User: The target is a 2Fe-2S ferredoxin-type domain-containing protein from Acidobacteriota: MNLTNLEDILEPFNRLIQINIQDETVSVPENNYLLRCLQFLKLEAISMGDFCWNGNCANCQVWVITDNGEKPVLSCRTRVQEGMKISRMSDTLKAIFIKPAP
The starting minibinder is: NLIKKEIEKFKNFLNVARQIALRKGIKFNEESFMEFAKKHGIPVDKLEKLYKLMKKYIKKGELSESEKKELLSLIKQIKRKMFKILKEAMAQ

In silico complex, binder last:
Amino acid sequence: MNLTNLEDILEPFNRLIQINIQDETVSVPENNYLLRCLQFLKLEAISMGDFCWNGNCANCQVWVITDNGEKPVLSCRTRVQEGMKISRMSDTLKAIFIKPAP
Amino acid sequence: NLIKKEIEKFKNFLNVARQIALRKGIKFNEESFMEFAKKHGIPVDKLEKLYKLMKKYIKKGELSESEKKELLSLIKQIKRKMFKILKEAMAQ
Repeated sequence: MNLTNLEDILEPFNRLIQINIQDETVSVPENNYLLRCLQFLKLEAISMGDFCWNGNCANCQVWVITDNGEKPVLSCRTRVQEGMKISRMSDTLKAIFIKPAP
Repeated sequence: NLIKKEIEKFKNFLNVARQIALRKGIKFNEESFMEFAKKHGIPVDKLEKLYKLMKKYIKKGELSESEKKELLSLIKQIKRKMFKILKEAMAQ
């Protein structure tokens, strides 16, 4: 039995897709929960942030634009899609992605 | 339940960190994450302990209280070292 590596938990590389966050186009890995994509953009801040990753809190909440208007979703439980448009973020996420003016 | 969640978070973190590293030109060798750890100064003995505890939990569904504390501590330590590796690579 080989216990000297973590290969069993490493996933294949995912190609990047484009989404919009408040009019900014960003590239994130496909086939992931949205919060994981936000982690890709801001690795330390999201990894060390106060997120539950299981849907029990609203700290990862974002609002996405759909055909039926602006809809709140939990980014930890919502799969990313090409062209997804995020219009708003929770206060926790705003602190990471939207810096206050000096 | 906490342990299962923390293992899942660590898997997410490690995979995202790997994708970022590849974009920044830090290549994982064709061997294993262990070889990456050796090259970048991550304590191999701690990584081996972490792997053993994760595999034990996955196989048996349980860890002792001391094993749980050790697992959580090792996860935290490894995350911090990965952050430093990526920060240093980006500074070059």
Where do they meet?

Model: The binder's first helix lies across target residues I9 to F13 and R36 to L43. Its second and third helices meet target L6, and its fourth reaches L43 to M48. All structures and binding effects here are predictions, not measurements.

User: Mutations are all in the binder. What do R18P and L47V do?

Model: Predicted binding is much weaker, with no reliable placement. R18 had touched target L10 and hydrogen-bonded to E11's backbone, while L47 only grazed target L6. Proline cannot donate that bond and may disrupt the helix.

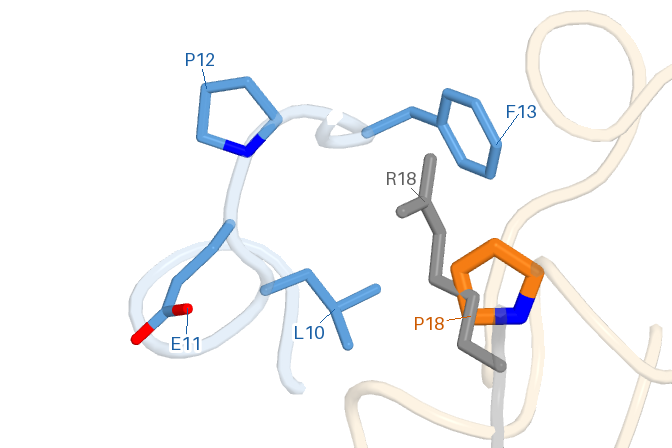
R18P near target L10 and E11, overlaid on the earlier pose, with the old side chain gray, the new orange and target residues blue. Throughout, dashed lines are the polar contacts of just the one model drawn; the text counts only contacts that most of the models share.

User: What about K11R, F13Y and N15D?

Model: This mutant is a far poorer predicted binder, and its position is uncertain. Originally K11 touched target I9, binder F13 touched target L43, and N15 hydrogen-bonded to the backbone of target I9 and E11. Aspartate's inability to donate such bonds may contribute.

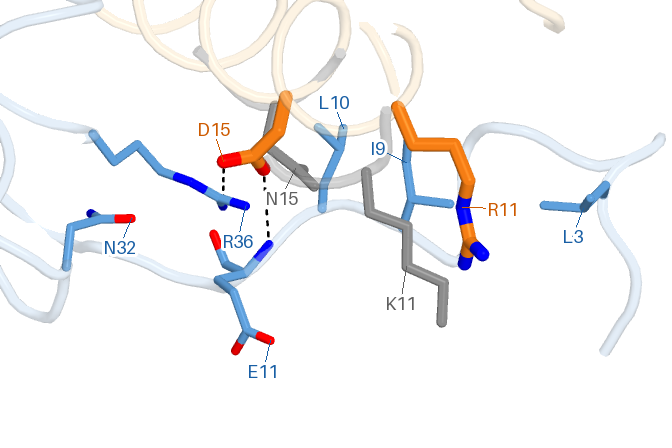
N15D and K11R near target I9, L10 and E11.

User: And V16T with R23V?

Model: Predicted binding is stronger, making this the best design so far. Threonine keeps valine's contacts with target Q39, F40 and L43 and adds a hydrogen bond to Q39. V23 still touches target L16 and F40 and adds target F13. Either mutation could be responsible.

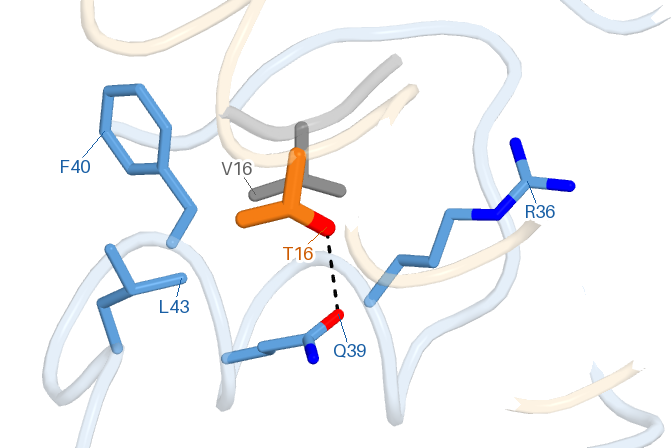
V16T among target R36, Q39, F40 and L43.

User: Building on that, E31R and K87R?

Model: Predicted binding is essentially unchanged, so neither is kept. Position 31 still only brushes target E7, and arginine preserves lysine's salt bridge with target E44.

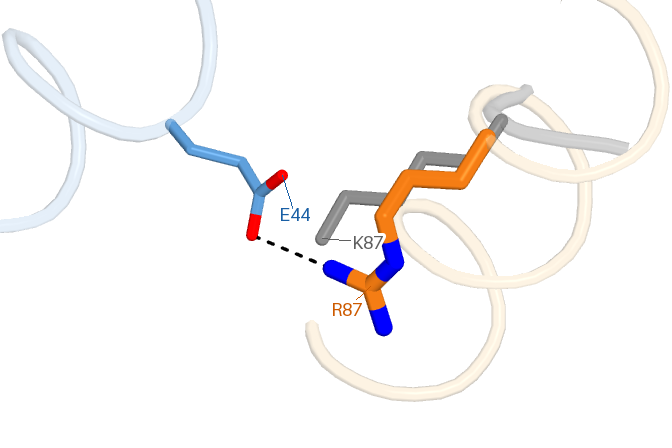
K87R beside target E44.

User: How do N15Q, Q19N, E30M and F83I fare?

Model: They give a better predicted binder, and all carry forward. Q15 gives up the bond to target I9 but keeps the one to E11's backbone and fits against that residue. N19 retains glutamine's contacts, including a hydrogen bond to target N32. I83 adds target M48, while position 30 stays off the interface. The credit cannot be divided.

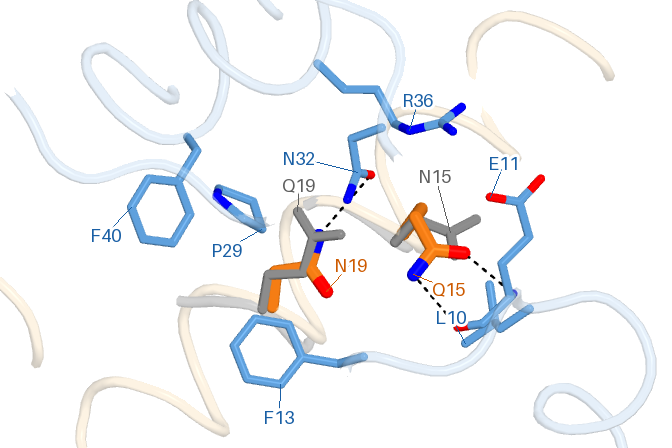
N15Q and Q19N near target E11, N32 and F40.

User: What happens with K9H, N19I, F28A and E35S?

Model: Predicted binding weakens, so they are dropped. Isoleucine still touches target F13, P29 and F40 but cannot hydrogen-bond to N32, a plausible cost. H9 also loses target C52. Positions 28 and 35 had little or no contact to lose.

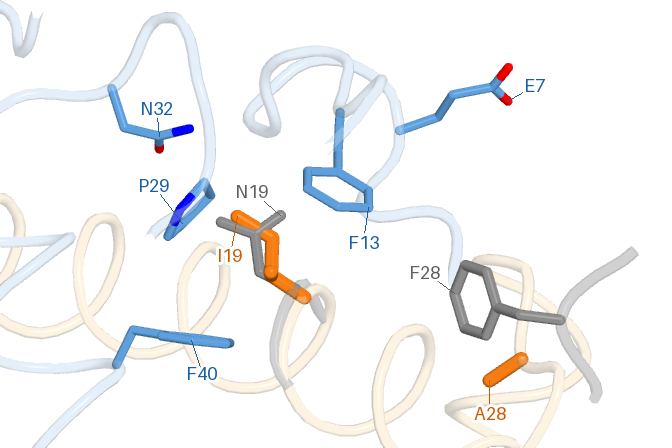
N19I and F28A with target E7, N32 and F40.

User: K5Y and L14Y?

Model: The mutant is about as good a predicted binder, and is set aside. The larger rings turn glancing contacts into firmer ones, Y5 with target N54 and Y14 with target L10, while binder M90 loses target L43.

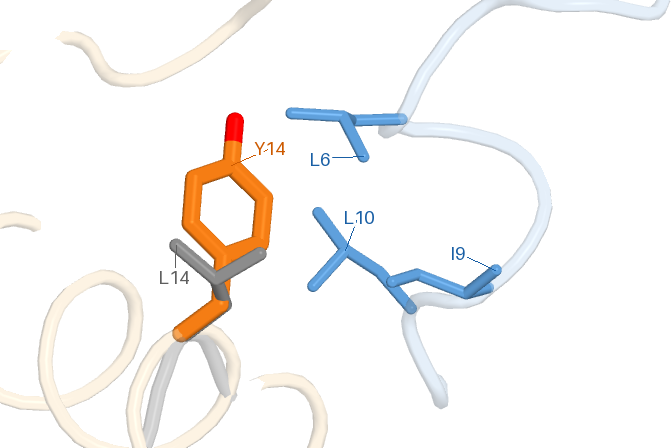
L14Y near target L6, I9 and L10.

User: What of N12E, Q15K, M34Y and Y51F?

Model: Predicted binding hardly moves, so none stays. E12 replaces a hydrogen bond to target R36 with a salt bridge, but K15 brings positive charge near that arginine and loses the bond to target E11. These effects may cancel. Y34 gains target M1, and F51 loses a hydrogen bond to target N5's backbone.

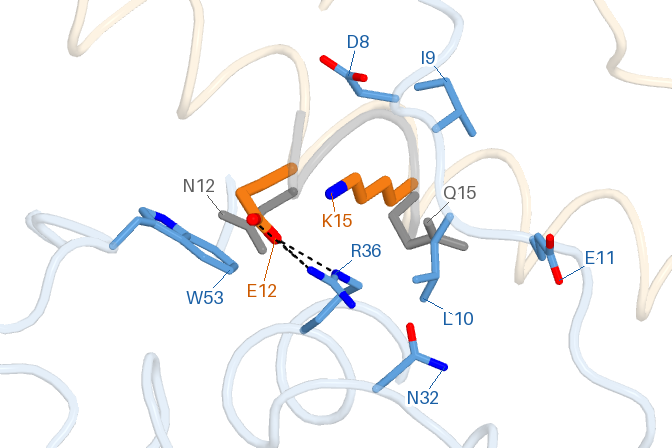
Q15K and N12E around target E11, R36 and W53.

User: And F28S with I83L?

Model: This is a better predicted binder and becomes the best design so far. S28 gives up a faint contact with target E7, and L83 keeps target L43 and E44 but loses M48. Contacts gained elsewhere may help: binder E8 meets target W53, and binder F33 meets target L10.

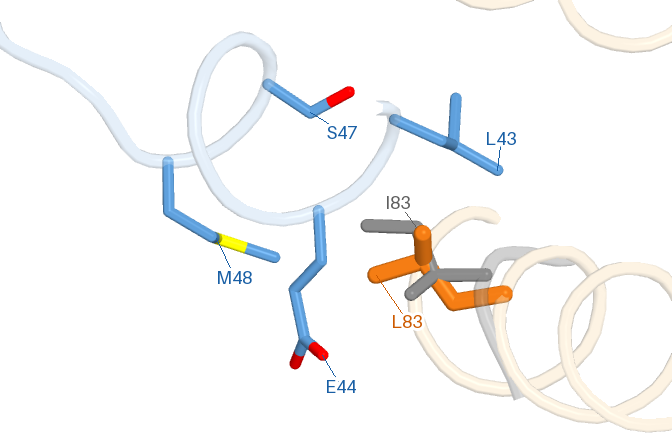
I83L near target L43, E44 and M48.

User: How about N12L and F13L?

Model: Predicted binding is far weaker, and the model cannot place this mutant convincingly. Leucine cannot reproduce N12's hydrogen bond to target R36, and may cover target L43 and S47 less well than binder F13 did.

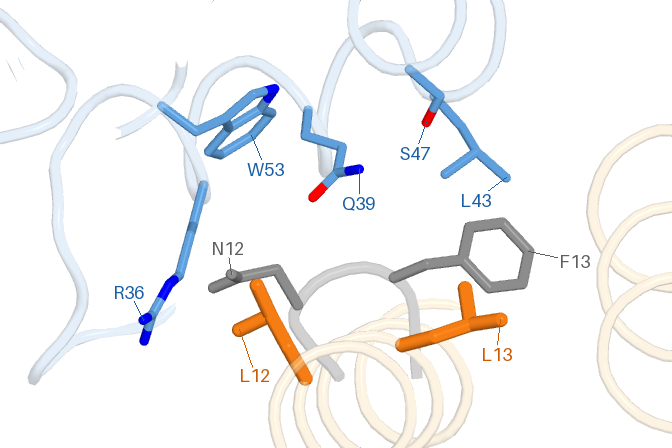
N12L and F13L near target R36, L43 and W53.

User: What do V23D and K55E do?

Model: They strengthen predicted binding, and both are kept. D23 loses target F13 and L16, retaining F40, and position 55 has no lasting target contact before or after. The contacts do not explain the gain.

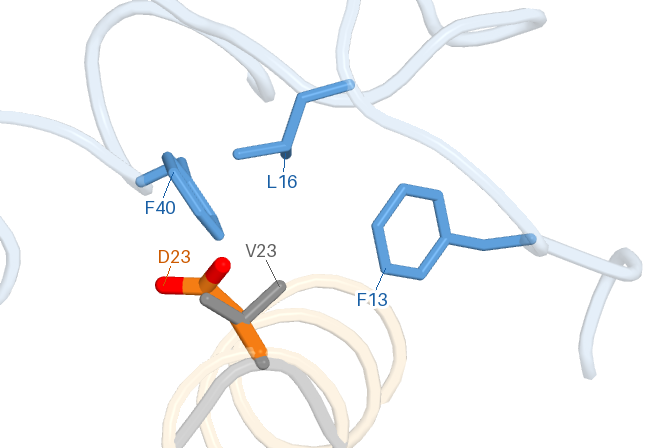
V23D near target F13, L16 and F40.

User: N12A and L86K?

Model: The result is a much poorer predicted binder. A12 still touches target W53 but loses R36, and binder N19 loses its bond to target N32. K86 still meets target L43, though with a charge beside that nonpolar side chain. Either mutation may be costly.

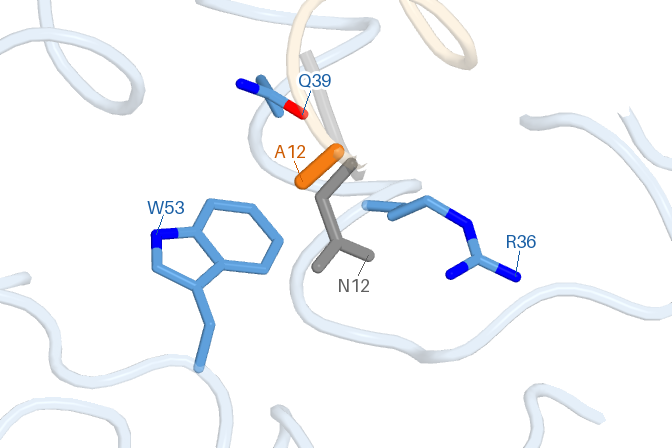
N12A near target R36, Q39 and W53.

User: What about Y51L, M54W and K79T?

Model: Predicted binding is stronger, so this is now the best design so far. L51 keeps target L6 while releasing T4 and I9. W54 makes no steady contact, and T79 only skims target M48. The interface offers no clear explanation.

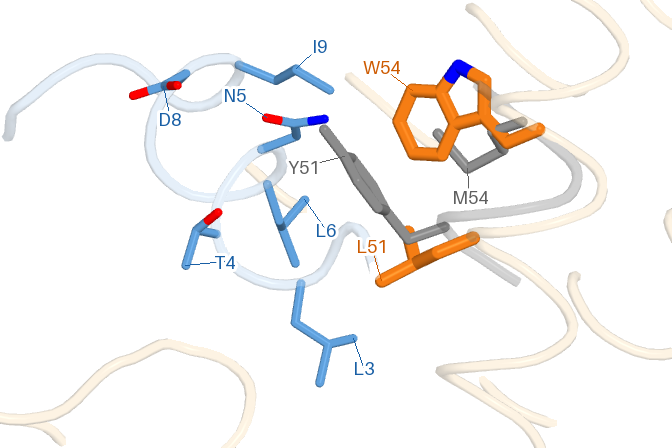
Y51L and M54W near target T4, L6 and I9.

User: And K9Y, L14K and F33Y?

Model: These make a far poorer predicted binder, with no dependable binding arrangement. K9 had rested against target W53, while L14 grazed target L6 and L10 and F33 covered them. Adding charge and a hydroxyl near those leucines may be unfavorable.

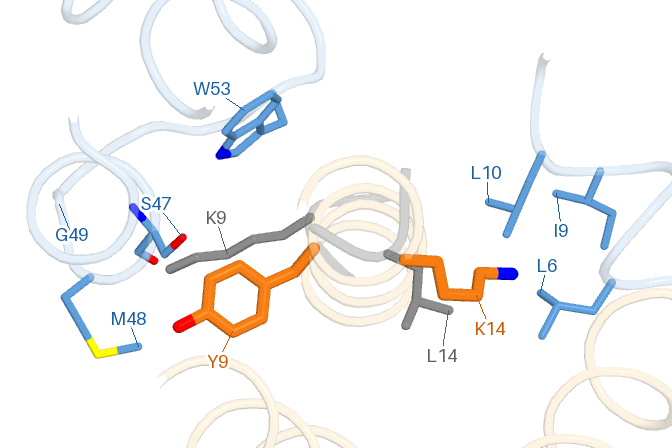
K9Y and L14K near target L6, L10 and W53, overlaid on the earlier pose.

User: K9T and K52Q?

Model: Predicted binding stays level, and neither is adopted. Threonine touches target W53 as lysine did, suggesting that position 9 needs no positive charge. Position 52 remains away from the target.

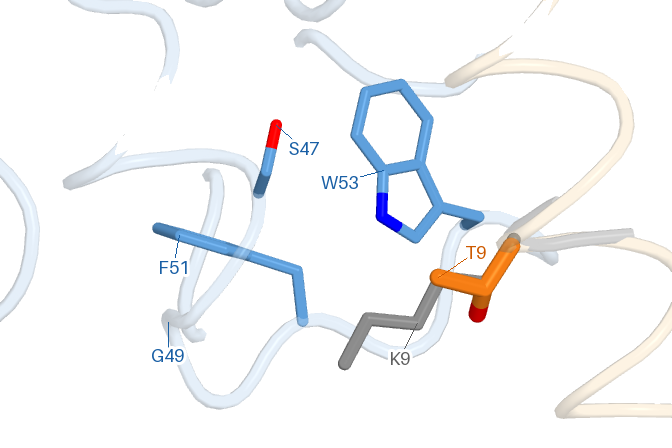
K9T near target F51 and W53.

User: How do K9E, N12D, E48L and R80K fare?

Model: Predicted binding is much weaker. E9 keeps target W53 and gains a backbone hydrogen bond to target R36, but D12 touches R36 without asparagine's hydrogen bond and loses W53. Binder F13 also loses target L43, so the helix may have shifted. Positions 48 and 80 remain outside the interface.

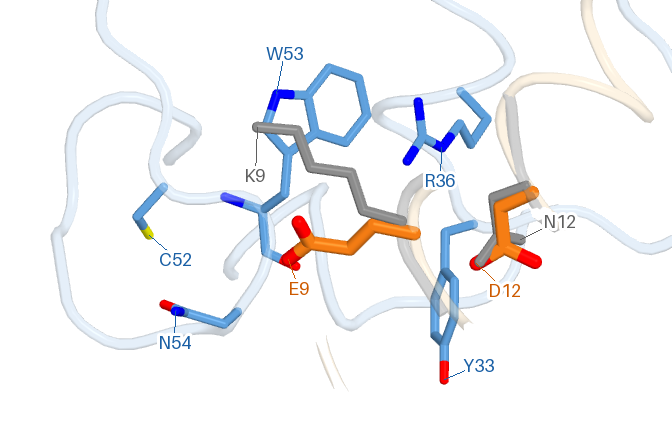
K9E and N12D near target R36 and W53, with the old binder overlaid on the new pose.

User: What about T16Y, R18N and I20V?

Model: This mutant is a far poorer predicted binder and cannot be placed with confidence. Tyrosine may be too bulky where T16 bonded to target Q39. The shorter replacements may fall short of R18's target partners, L10 and E11, and I20's, F40 and L43.

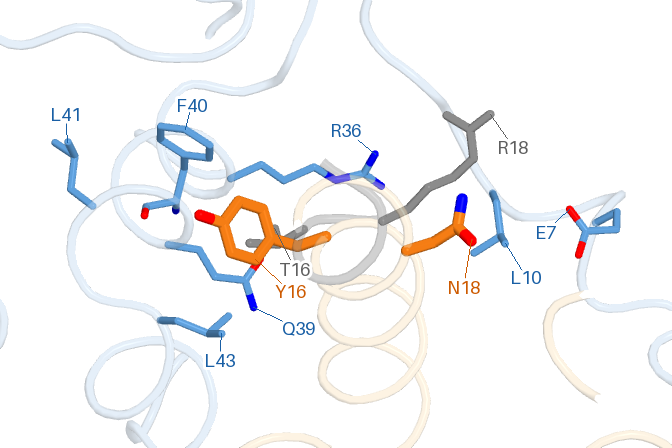
T16Y and R18N with target L10, Q39 and F40.

User: Which design is best overall?

Model: The one carrying V16T, N15Q, Q19N, E30M, F28S, K55E, Y51L, M54W and K79T, with aspartate at 23 and leucine at 83. It is a far better predicted binder than the start, with a confidently modelled interface.
Its sequence is: NLIKKEIEKFKNFLQTARNIALDKGIKSNMESFMEFAKKHGIPVDKLEKLLKLWEKYIKKGELSESEKKELLSLIKQITRKMLKILKEAMAQ

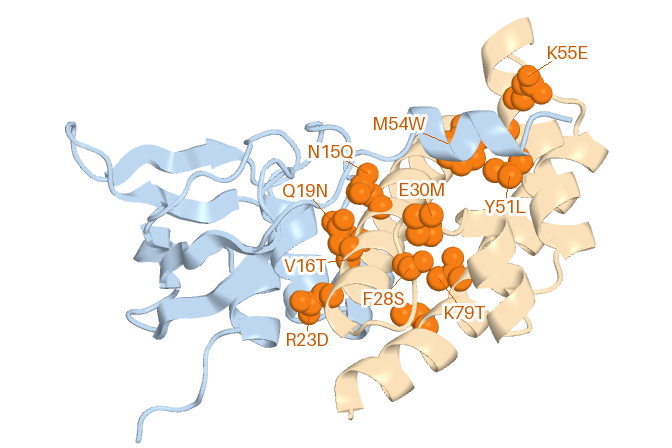
The final complex, with the target pale blue, the binder pale orange and side chains that differ from the start as orange spheres.

User: What does this target want from a binder?

Model: The predictions favor a first helix that combines nonpolar contact with well-placed hydrogen bonds. Binder N12 bonds to target R36, the small T16 to Q39, N19 to N32, and Q15 and R18 to E11's backbone. Binder F13, I20, L83, L86 and M90 cover target L43, while F33 and L51 meet target L6. Lysine or arginine at binder position 87 pairs with target E44.

Since mutations came in groups, the cautions are inferences. The predictions favor keeping binder F13 and R18, and a bond from position 12 to target R36, which glutamate can also supply. They argue against proline in the first helix, aspartate at 15, a bulky ring at 16 and a purely nonpolar side chain at 19.